# Fitting a minibinder to a baseplate assembly protein

How can a small protein grip a surface that mixes oily and charged side chains? Covering oily groups is generally favorable, but burying a charge is costly unless it finds a partner. That problem faces a 76-residue helical minibinder aimed at a baseplate assembly protein from Campylobacterales.

Target sequence: MKQQLNTQEAISRILITPLLSRVNMPEYGSLLFELIDKPINDEWILDATRYTYEAIEKNEPRVSIKKVSISTGESVSINITYLENGVTQTFNIGFQEVTNAAA

Starting binder: SPKERNLFIKLLLQIAANLIQQVKEQFGDSDEMEKLKKQLESLKKKVKKGKITTDELYNFLEALVKVVDKLEKKHQ

Predicted starting complex, target first:
Amino acid sequence: MKQQLNTQEAISRILITPLLSRVNMPEYGSLLFELIDKPINDEWILDATRYTYEAIEKNEPRVSIKKVSISTGESVSINITYLENGVTQTFNIGFQEVTNAAA
Amino acid sequence: SPKERNLFIKLLLQIAANLIQQVKEQFGDSDEMEKLKKQLESLKKKVKKGKITTDELYNFLEALVKVVDKLEKKHQ
């Protein structure tokens, strides 16, 4: 039986894969790791936004990215608005309360 | 700043946590995924204390992605 990652799992894998870490797919992944030790200022937000957009656009053909928004402050979050099969979807990646099912 | 670095690392670990859980639901448990889940919990504690290194984060995320790739390939 054929099993592949769903869209948001695939996006997650792209974002947490360091660019150039795949020998046979040097363009797969994201440059987000370049930002870890940089101050979170306006330039950082622009870079994080661009790196997120470019990584997904290049590597996830199921989606058309409409918007990437970065929120900073007491936490950092990424909001991704994308079109999949004619339907607008939102993927919020952030420091939110997750379900408490793991209690 | 150290606080800003911690906030961004928390985001990356949250992405990893969600991915680990979803992959377990889709492909079932494995010894490799259980080890990664234990590593994640250790790193989450280090982040709360501000003691996670960039190398620790990078090595963990790279290992996670390799396991996910292997599981997807095995079940194709």

Every structure and binding outcome here is computed, not measured. Each design is compared with the parent sequence, the best so far, which stays unless a new one is named. Replacements are always in the binder, and the residues they touch are the target's.

## Design 1

Problem: Aspartate 69 to tryptophan and glutamate 72 to lysine replace acids paired with target Arg13. Asp69 also pairs with Arg22, while Glu72 touches Gln4 and hydrogen-bonds to Leu5's backbone. What follows?

Solution: Predicted binding is weaker. Trp69 rests on target Met25, and Lys72 brings positive charge beside Arg13. Lost salt bridges and repulsion probably both contribute.

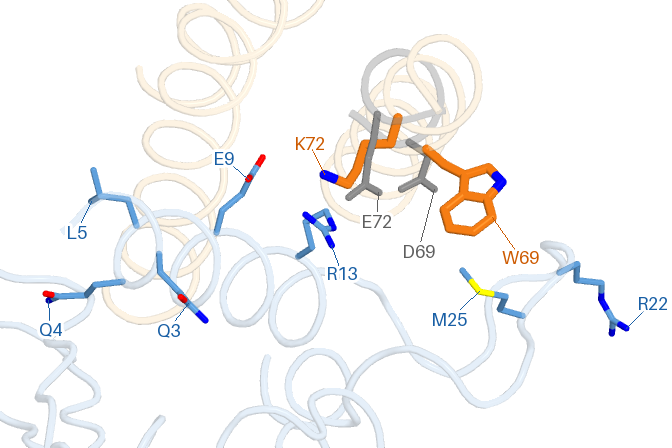
Lys72 and Trp69 near target Arg13, Arg22 and Met25, with old side chains gray, new ones orange and target residues blue. The close-ups each come from a single predicted structure, whose polar contacts are dashed; only those that persist from model to model count as bonds in the text.

## Design 2

Problem: Phenylalanine 8 to leucine changes a contact with target Leu32, Leu35, Ile36 and Trp44; valine 65 to glutamine, one with Arg13, Ile16 and Thr17. How does binding respond?

Solution: Predicted binding is about the same. Leu8 keeps all those partners except Leu32. Gln65 leaves Ile16 but hydrogen-bonds to Arg13 and Thr17, perhaps offsetting lost packing.

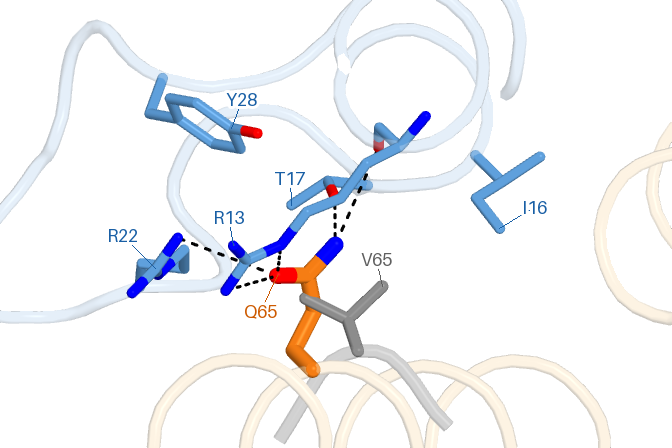
Valine 65 to glutamine, beside target Arg13, Ile16 and Thr17.

## Design 3

Problem: Consider glutamate 4 to alanine, isoleucine 9 to valine, isoleucine 15 to glutamate and glutamate 72 to glycine. The old residues contact, respectively, target Ile40; Ile36; Ser12, Ile16 and Ile93; and Gln4, Leu5 and Arg13. What happens?

Solution: Predicted binding is far weaker. Ala4 loses a backbone hydrogen bond, Val9 only grazes Ile36, and Gly72 makes no lasting contact. Glu15 hydrogen-bonds to Ser12 but puts charge against two isoleucines, one likely cost among several.

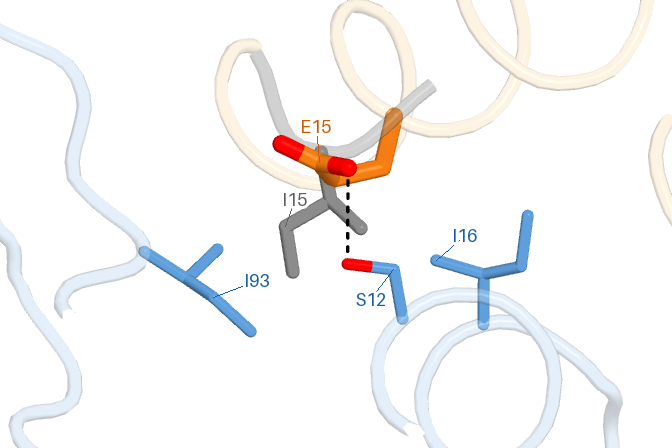
Isoleucine 15 to glutamate, among target Ser12, Ile16 and Ile93.

## Design 4

Problem: Isoleucine 15 to alanine acts beside target Ser12, Ile16 and Ile93, and glutamate 72 to glutamine beside Gln4, Leu5 and Arg13. What do you expect?

Solution: The pair gives much weaker predicted binding. Ala15 scarcely reaches its neighbors, and Gln72 keeps only a hydrogen bond to Arg13. An underfilled oily patch may be part of the cost.

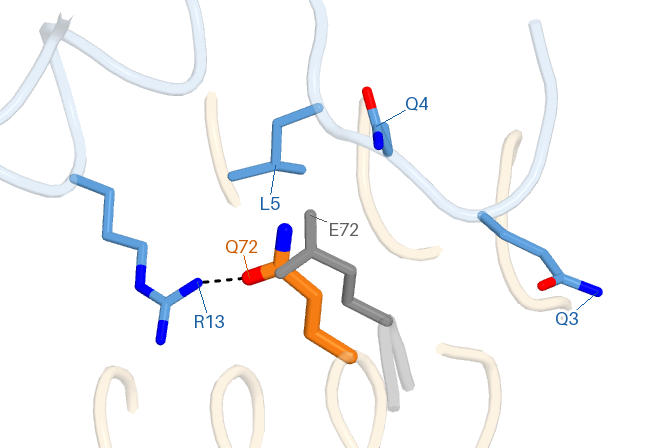
Glutamate 72 to glutamine, near target Gln4, Leu5 and Arg13.

## Design 5

Problem: Ile9 lies against target Ile36, and Leu61 against Ile16 and Phe33. What comes of isoleucine 9 to glutamate with leucine 61 to lysine?

Solution: Predicted binding is far weaker, with no reliable docking arrangement. New contacts cannot be assigned, but charges plausibly suit these oily surroundings poorly.

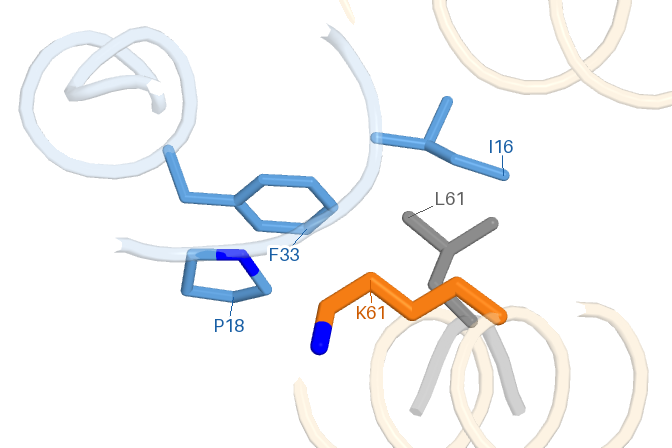
Leucine 61 to lysine, with target Ile16, Pro18 and Phe33.

## Design 6

Problem: Take arginine 5 to glutamine, isoleucine 9 to valine, leucine 61 to valine and glutamate 62 to aspartate. Arg5 pairs with target Asp37 and, like Ile9, touches Ile36; Leu61 meets Ile16 and Phe33; Glu62 grazes Ser21. What results?

Solution: Little changes in predicted binding. Gln5 hydrogen-bonds to Asp37, Val61 meets Pro18 and Phe33, and Val9 and Asp62 lack steady contacts. These positions apparently tolerate modest shortening.

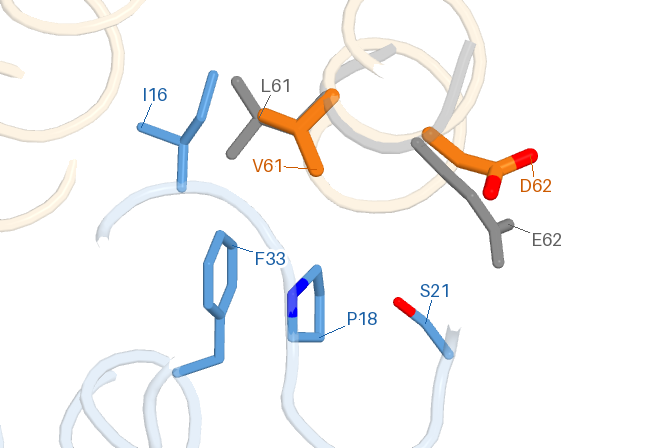
Val61 and Asp62, near target Pro18, Ser21 and Phe33.

## Design 7

Problem: Aspartate 69 to glutamate and glutamate 72 to methionine alter the acids paired with target Arg13, the first also with Arg22. How do they fare?

Solution: Predicted binding becomes much weaker. Glu69 pairs only with Arg22, and Met72 simply touches Leu5. Leaving Arg13 without either acid is a likely cause.

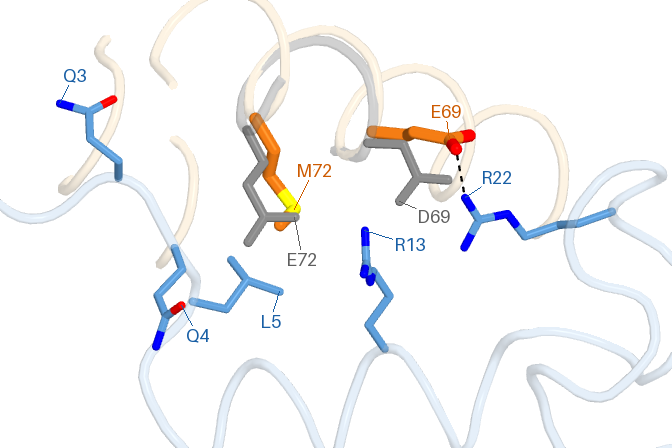
Glu69 and Met72, near target Leu5, Arg13 and Arg22.

## Design 8

Problem: Combine arginine 5 to glutamate, glutamine 26 to asparagine, aspartate 69 to tryptophan and glutamine 76 to valine. Arg5 pairs with target Asp37, Gln26 bonds to Gln4's backbone, Asp69 pairs with Arg13 and Arg22, and Gln76 brushes Met1 and Gln3. What happens?

Solution: Predicted binding is far weaker, and the binder cannot be placed confidently. Lost salt bridges and repulsion between Glu5 and Asp37 are possible explanations.

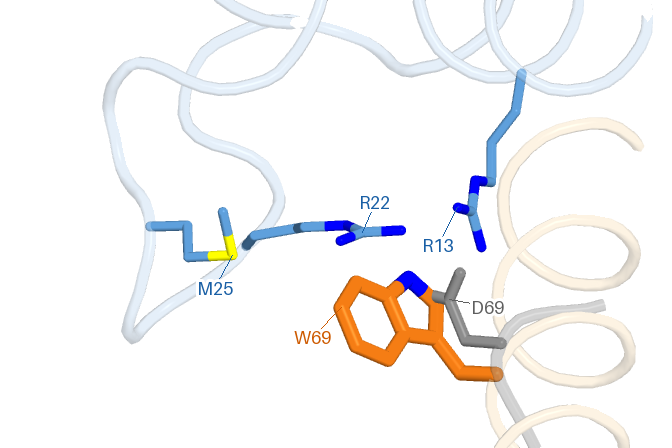
Aspartate 69 to tryptophan, overlaid on the parent's pose near target Arg13, Arg22 and Met25.

## Design 9

Problem: Lysine 44 to glutamate and lysine 48 to aspartate change second-helix residues with no steady target contact. What is the effect?

Solution: Predicted binding is stronger, and this becomes the parent sequence. Neither acid contacts the target, so contacts do not explain the gain. Overall charge or helix stability might.

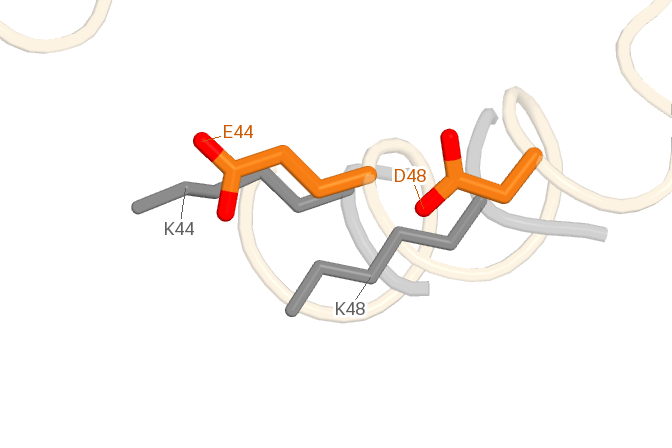
Glu44 and Asp48, with no target residue close enough to draw.

## Design 10

Problem: In this parent, Leu12 touches target Phe33 and Ile36, while Asn18 skims Gln96. What do leucine 12 to methionine and asparagine 18 to threonine do?

Solution: They give stronger predicted binding and are both carried forward. Met12 keeps Phe33, and Thr18 settles against Phe91. Threonine's methyl group may suit that ring, though neither replacement is tested alone.

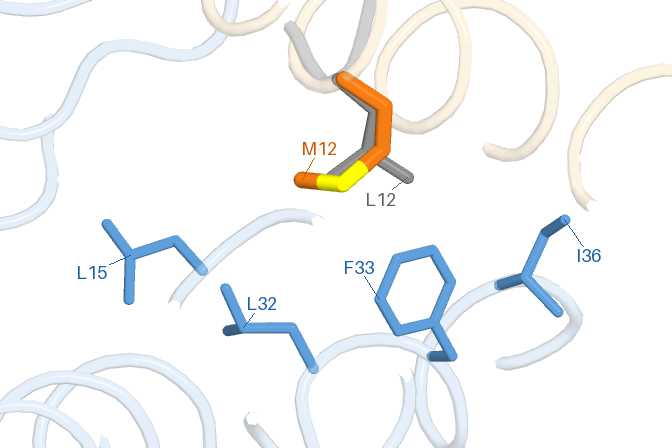
Leucine 12 to methionine, near target Leu32, Phe33 and Ile36.

## Design 11

Problem: Try glutamate 4 to valine, phenylalanine 8 to glutamate, leucine 19 to methionine and phenylalanine 27 to serine. The old residues touch, respectively, target Pro39 and Ile40; Leu32, Phe33 and Ile36; Glu9, Ser12 and Arg13; and Leu5. What follows?

Solution: Predicted binding is much weaker. Met19 keeps its partners, Val4 loses the hydrogen bond to Ile40, and Ser27 leaves Leu5. Glu8 hydrogen-bonds to Trp44, but its charge amid oily residues is probably costly.

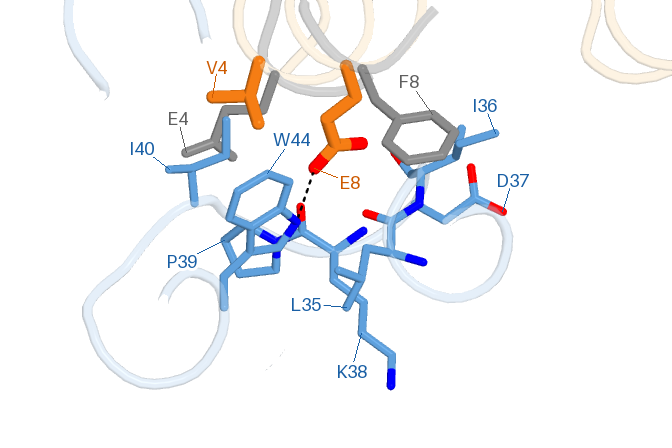
Glu8 and Val4, near target Ile36, Pro39, Ile40 and Trp44.

## Design 12

Problem: Gln26 hydrogen-bonds to target Gln4 and Asn6; Glu72 engages Gln4, Leu5 and Arg13. What about glutamine 26 to histidine with glutamate 72 to valine?

Solution: Predicted binding is essentially unchanged. His26 hydrogen-bonds to Gln3 and Glu9, and both new residues touch Leu5. These contacts may compensate for the missing salt bridge, so Glu72 is not indispensable.

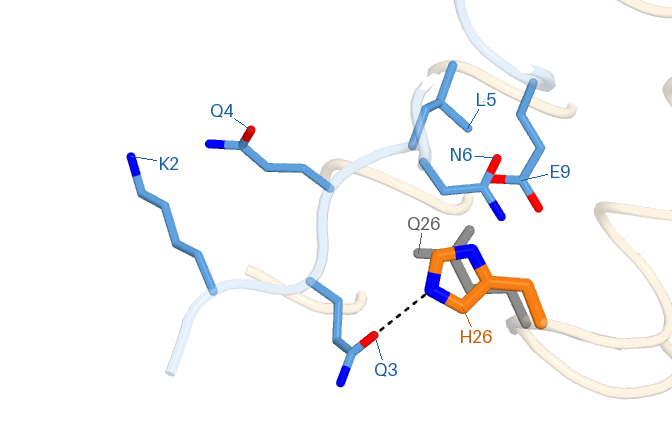
Glutamine 26 to histidine, near target Gln3, Leu5, Asn6 and Glu9.

## Design 13

Problem: Phenylalanine 8 to leucine and tyrosine 58 to aspartate replace two rings touching target Phe33; Phe8 also meets Leu32 and Ile36. How does binding respond?

Solution: Weaker binding is predicted. Leu8 lies against Leu35, Ile36 and Trp44, while Asp58 hardly reaches Phe33. Since Leu8 was tolerated in design 2, losing Tyr58, or both rings together, may be responsible.

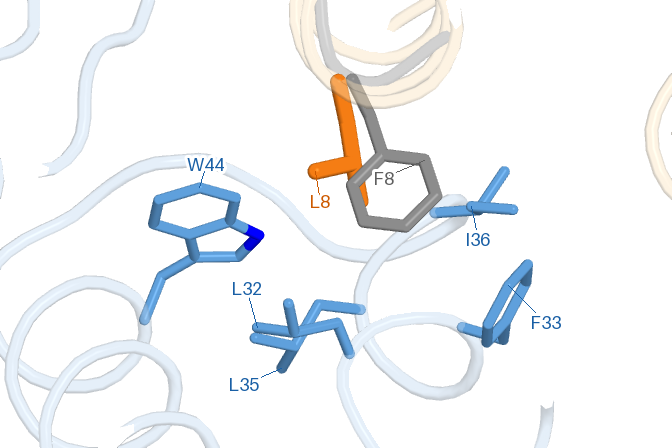
Phenylalanine 8 to leucine, among target Phe33, Leu35, Ile36 and Trp44.

## Design 14

Problem: Consider glutamine 14 to alanine, glutamine 22 to methionine, glutamine 26 to histidine and valine 65 to threonine. The old residues contact, respectively, target Gly94; Glu9; Gln4 and Asn6; and Arg13 and Ile16. What results?

Solution: Predicted binding is stronger, and all four enter the parent sequence. Ala14 and Thr65 keep their partners, Met22 adds Gln8, and His26 touches Leu5 and hydrogen-bonds to Glu9. A closer fit around Glu9 may help, but the credit cannot be divided.

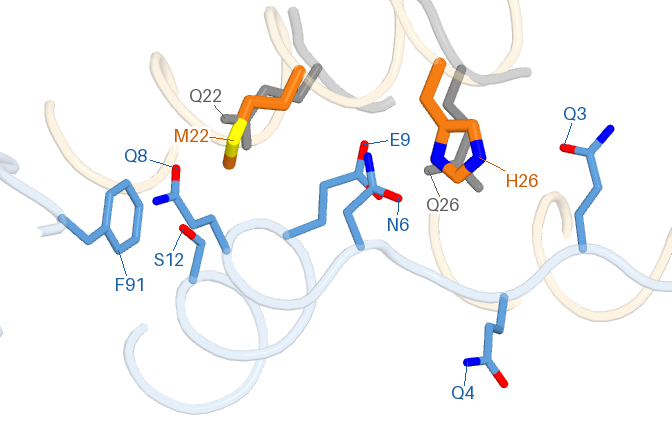
His26 and Met22, near target Asn6, Gln8 and Glu9.

## Design 15

Problem: Leu61 touches target Ile16 and Phe33; Glu72 engages Gln4, Leu5 and Arg13. What comes of leucine 61 to proline with glutamate 72 to isoleucine?

Solution: The result is weaker predicted binding. Pro61 retains only Ile16, and Ile72 only Leu5. As valine was tolerated at each position, proline's disruption of the helix is a reasonable suspect.

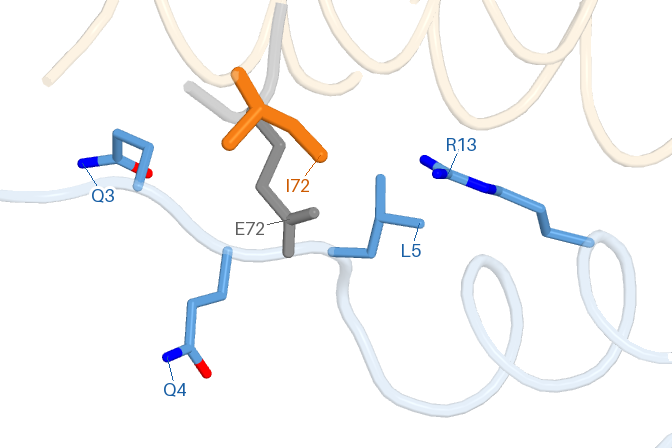
Glutamate 72 to isoleucine, near target Gln4, Leu5 and Arg13.

## Design 16

Problem: Leucine 11 to arginine changes a contact with target Val76 and Ile78; threonine 65 to valine, one with Arg13 and Ile16. What do you expect?

Solution: Predicted binding is weaker. Arg11 hydrogen-bonds to the backbones of Val76, Ile93 and Gly94 but loses Ile78. Val65 keeps its partners and served in earlier parents, so charge in this oily spot seems the likelier cost.

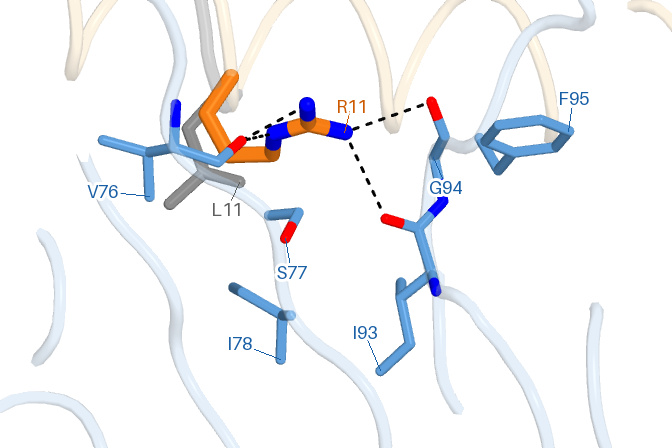
Leucine 11 to arginine, among target Val76, Ile78, Ile93 and Gly94.

## Design 17

Problem: Combine glutamate 4 to phenylalanine, valine 23 to lysine, glutamate 72 to aspartate and glutamine 76 to valine. The old residues contact, respectively, target Pro39 and Ile40; Glu9; Gln4, Leu5 and Arg13; and Lys2. What happens?

Solution: Predicted binding is far weaker, although Lys23 pairs with Glu9 and Asp72 with Arg13. Phe4 keeps only packing against Ile40, Val76 leaves Lys2, and several Leu5 contacts disappear. The salt bridges apparently cannot repay these losses.

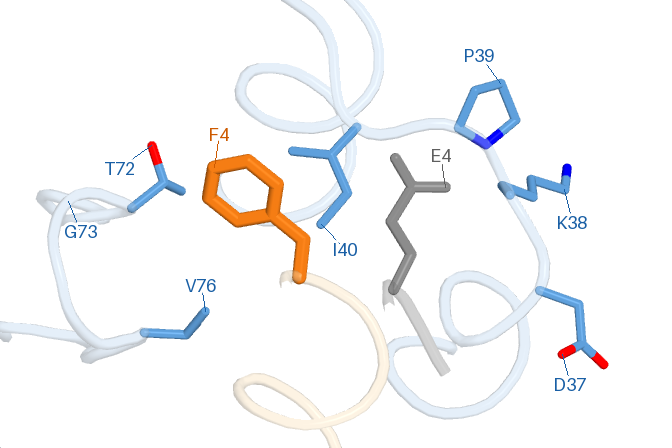
Glutamate 4 to phenylalanine, near target Pro39 and Ile40.

## What this target wants

Design 14 is the best overall. It also carries the replacements from designs 9 and 10, and has a confidently modelled interface and much stronger predicted binding than the start.

Final binder: SPKERNLFIKLMLAIAATLIQMVKEHFGDSDEMEKLKKQLESLEKKVDKGKITTDELYNFLEALTKVVDKLEKKHQ

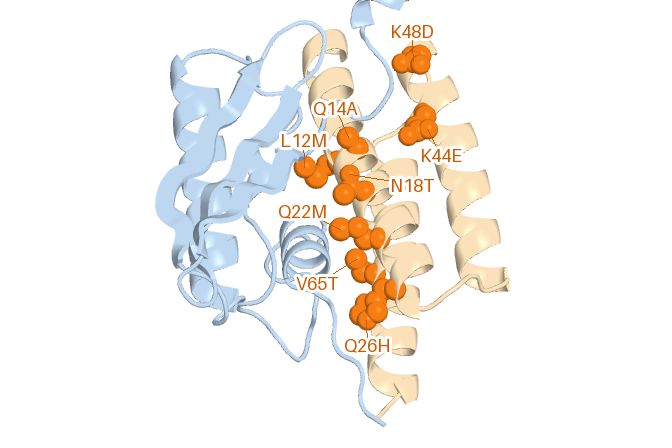
The final complex, with the target pale blue, the binder pale orange and side chains that differ from the start as orange spheres.

The predictions favor an oily face on the binder's first and third helices. Phe8, Met12, Tyr58 and Leu61 gather around target Phe33, Leu11 covers Val76 and Ile78, and Ile15 meets Ile16 and Ile93. Thr18 rests on target Phe91, and Phe27 and Val68 on Leu5.

Polar contacts flank that face. The favored arrangement has binder Asp69 paired with target Arg13 and Arg22, Glu72 reaching both Arg13 and Leu5's backbone, Glu4 bonded to Ile40's backbone, and Met22 and His26 against Glu9. Acids at binder positions 44 and 48 are also favored, for reasons the contacts leave open.

The predictions argue against charges at binder positions 8, 11, 15 and 61, alanine at 15, proline in the third helix, and leaving target Arg13 without an acidic partner. Because every design combines replacements, these preferences for individual positions remain inferences.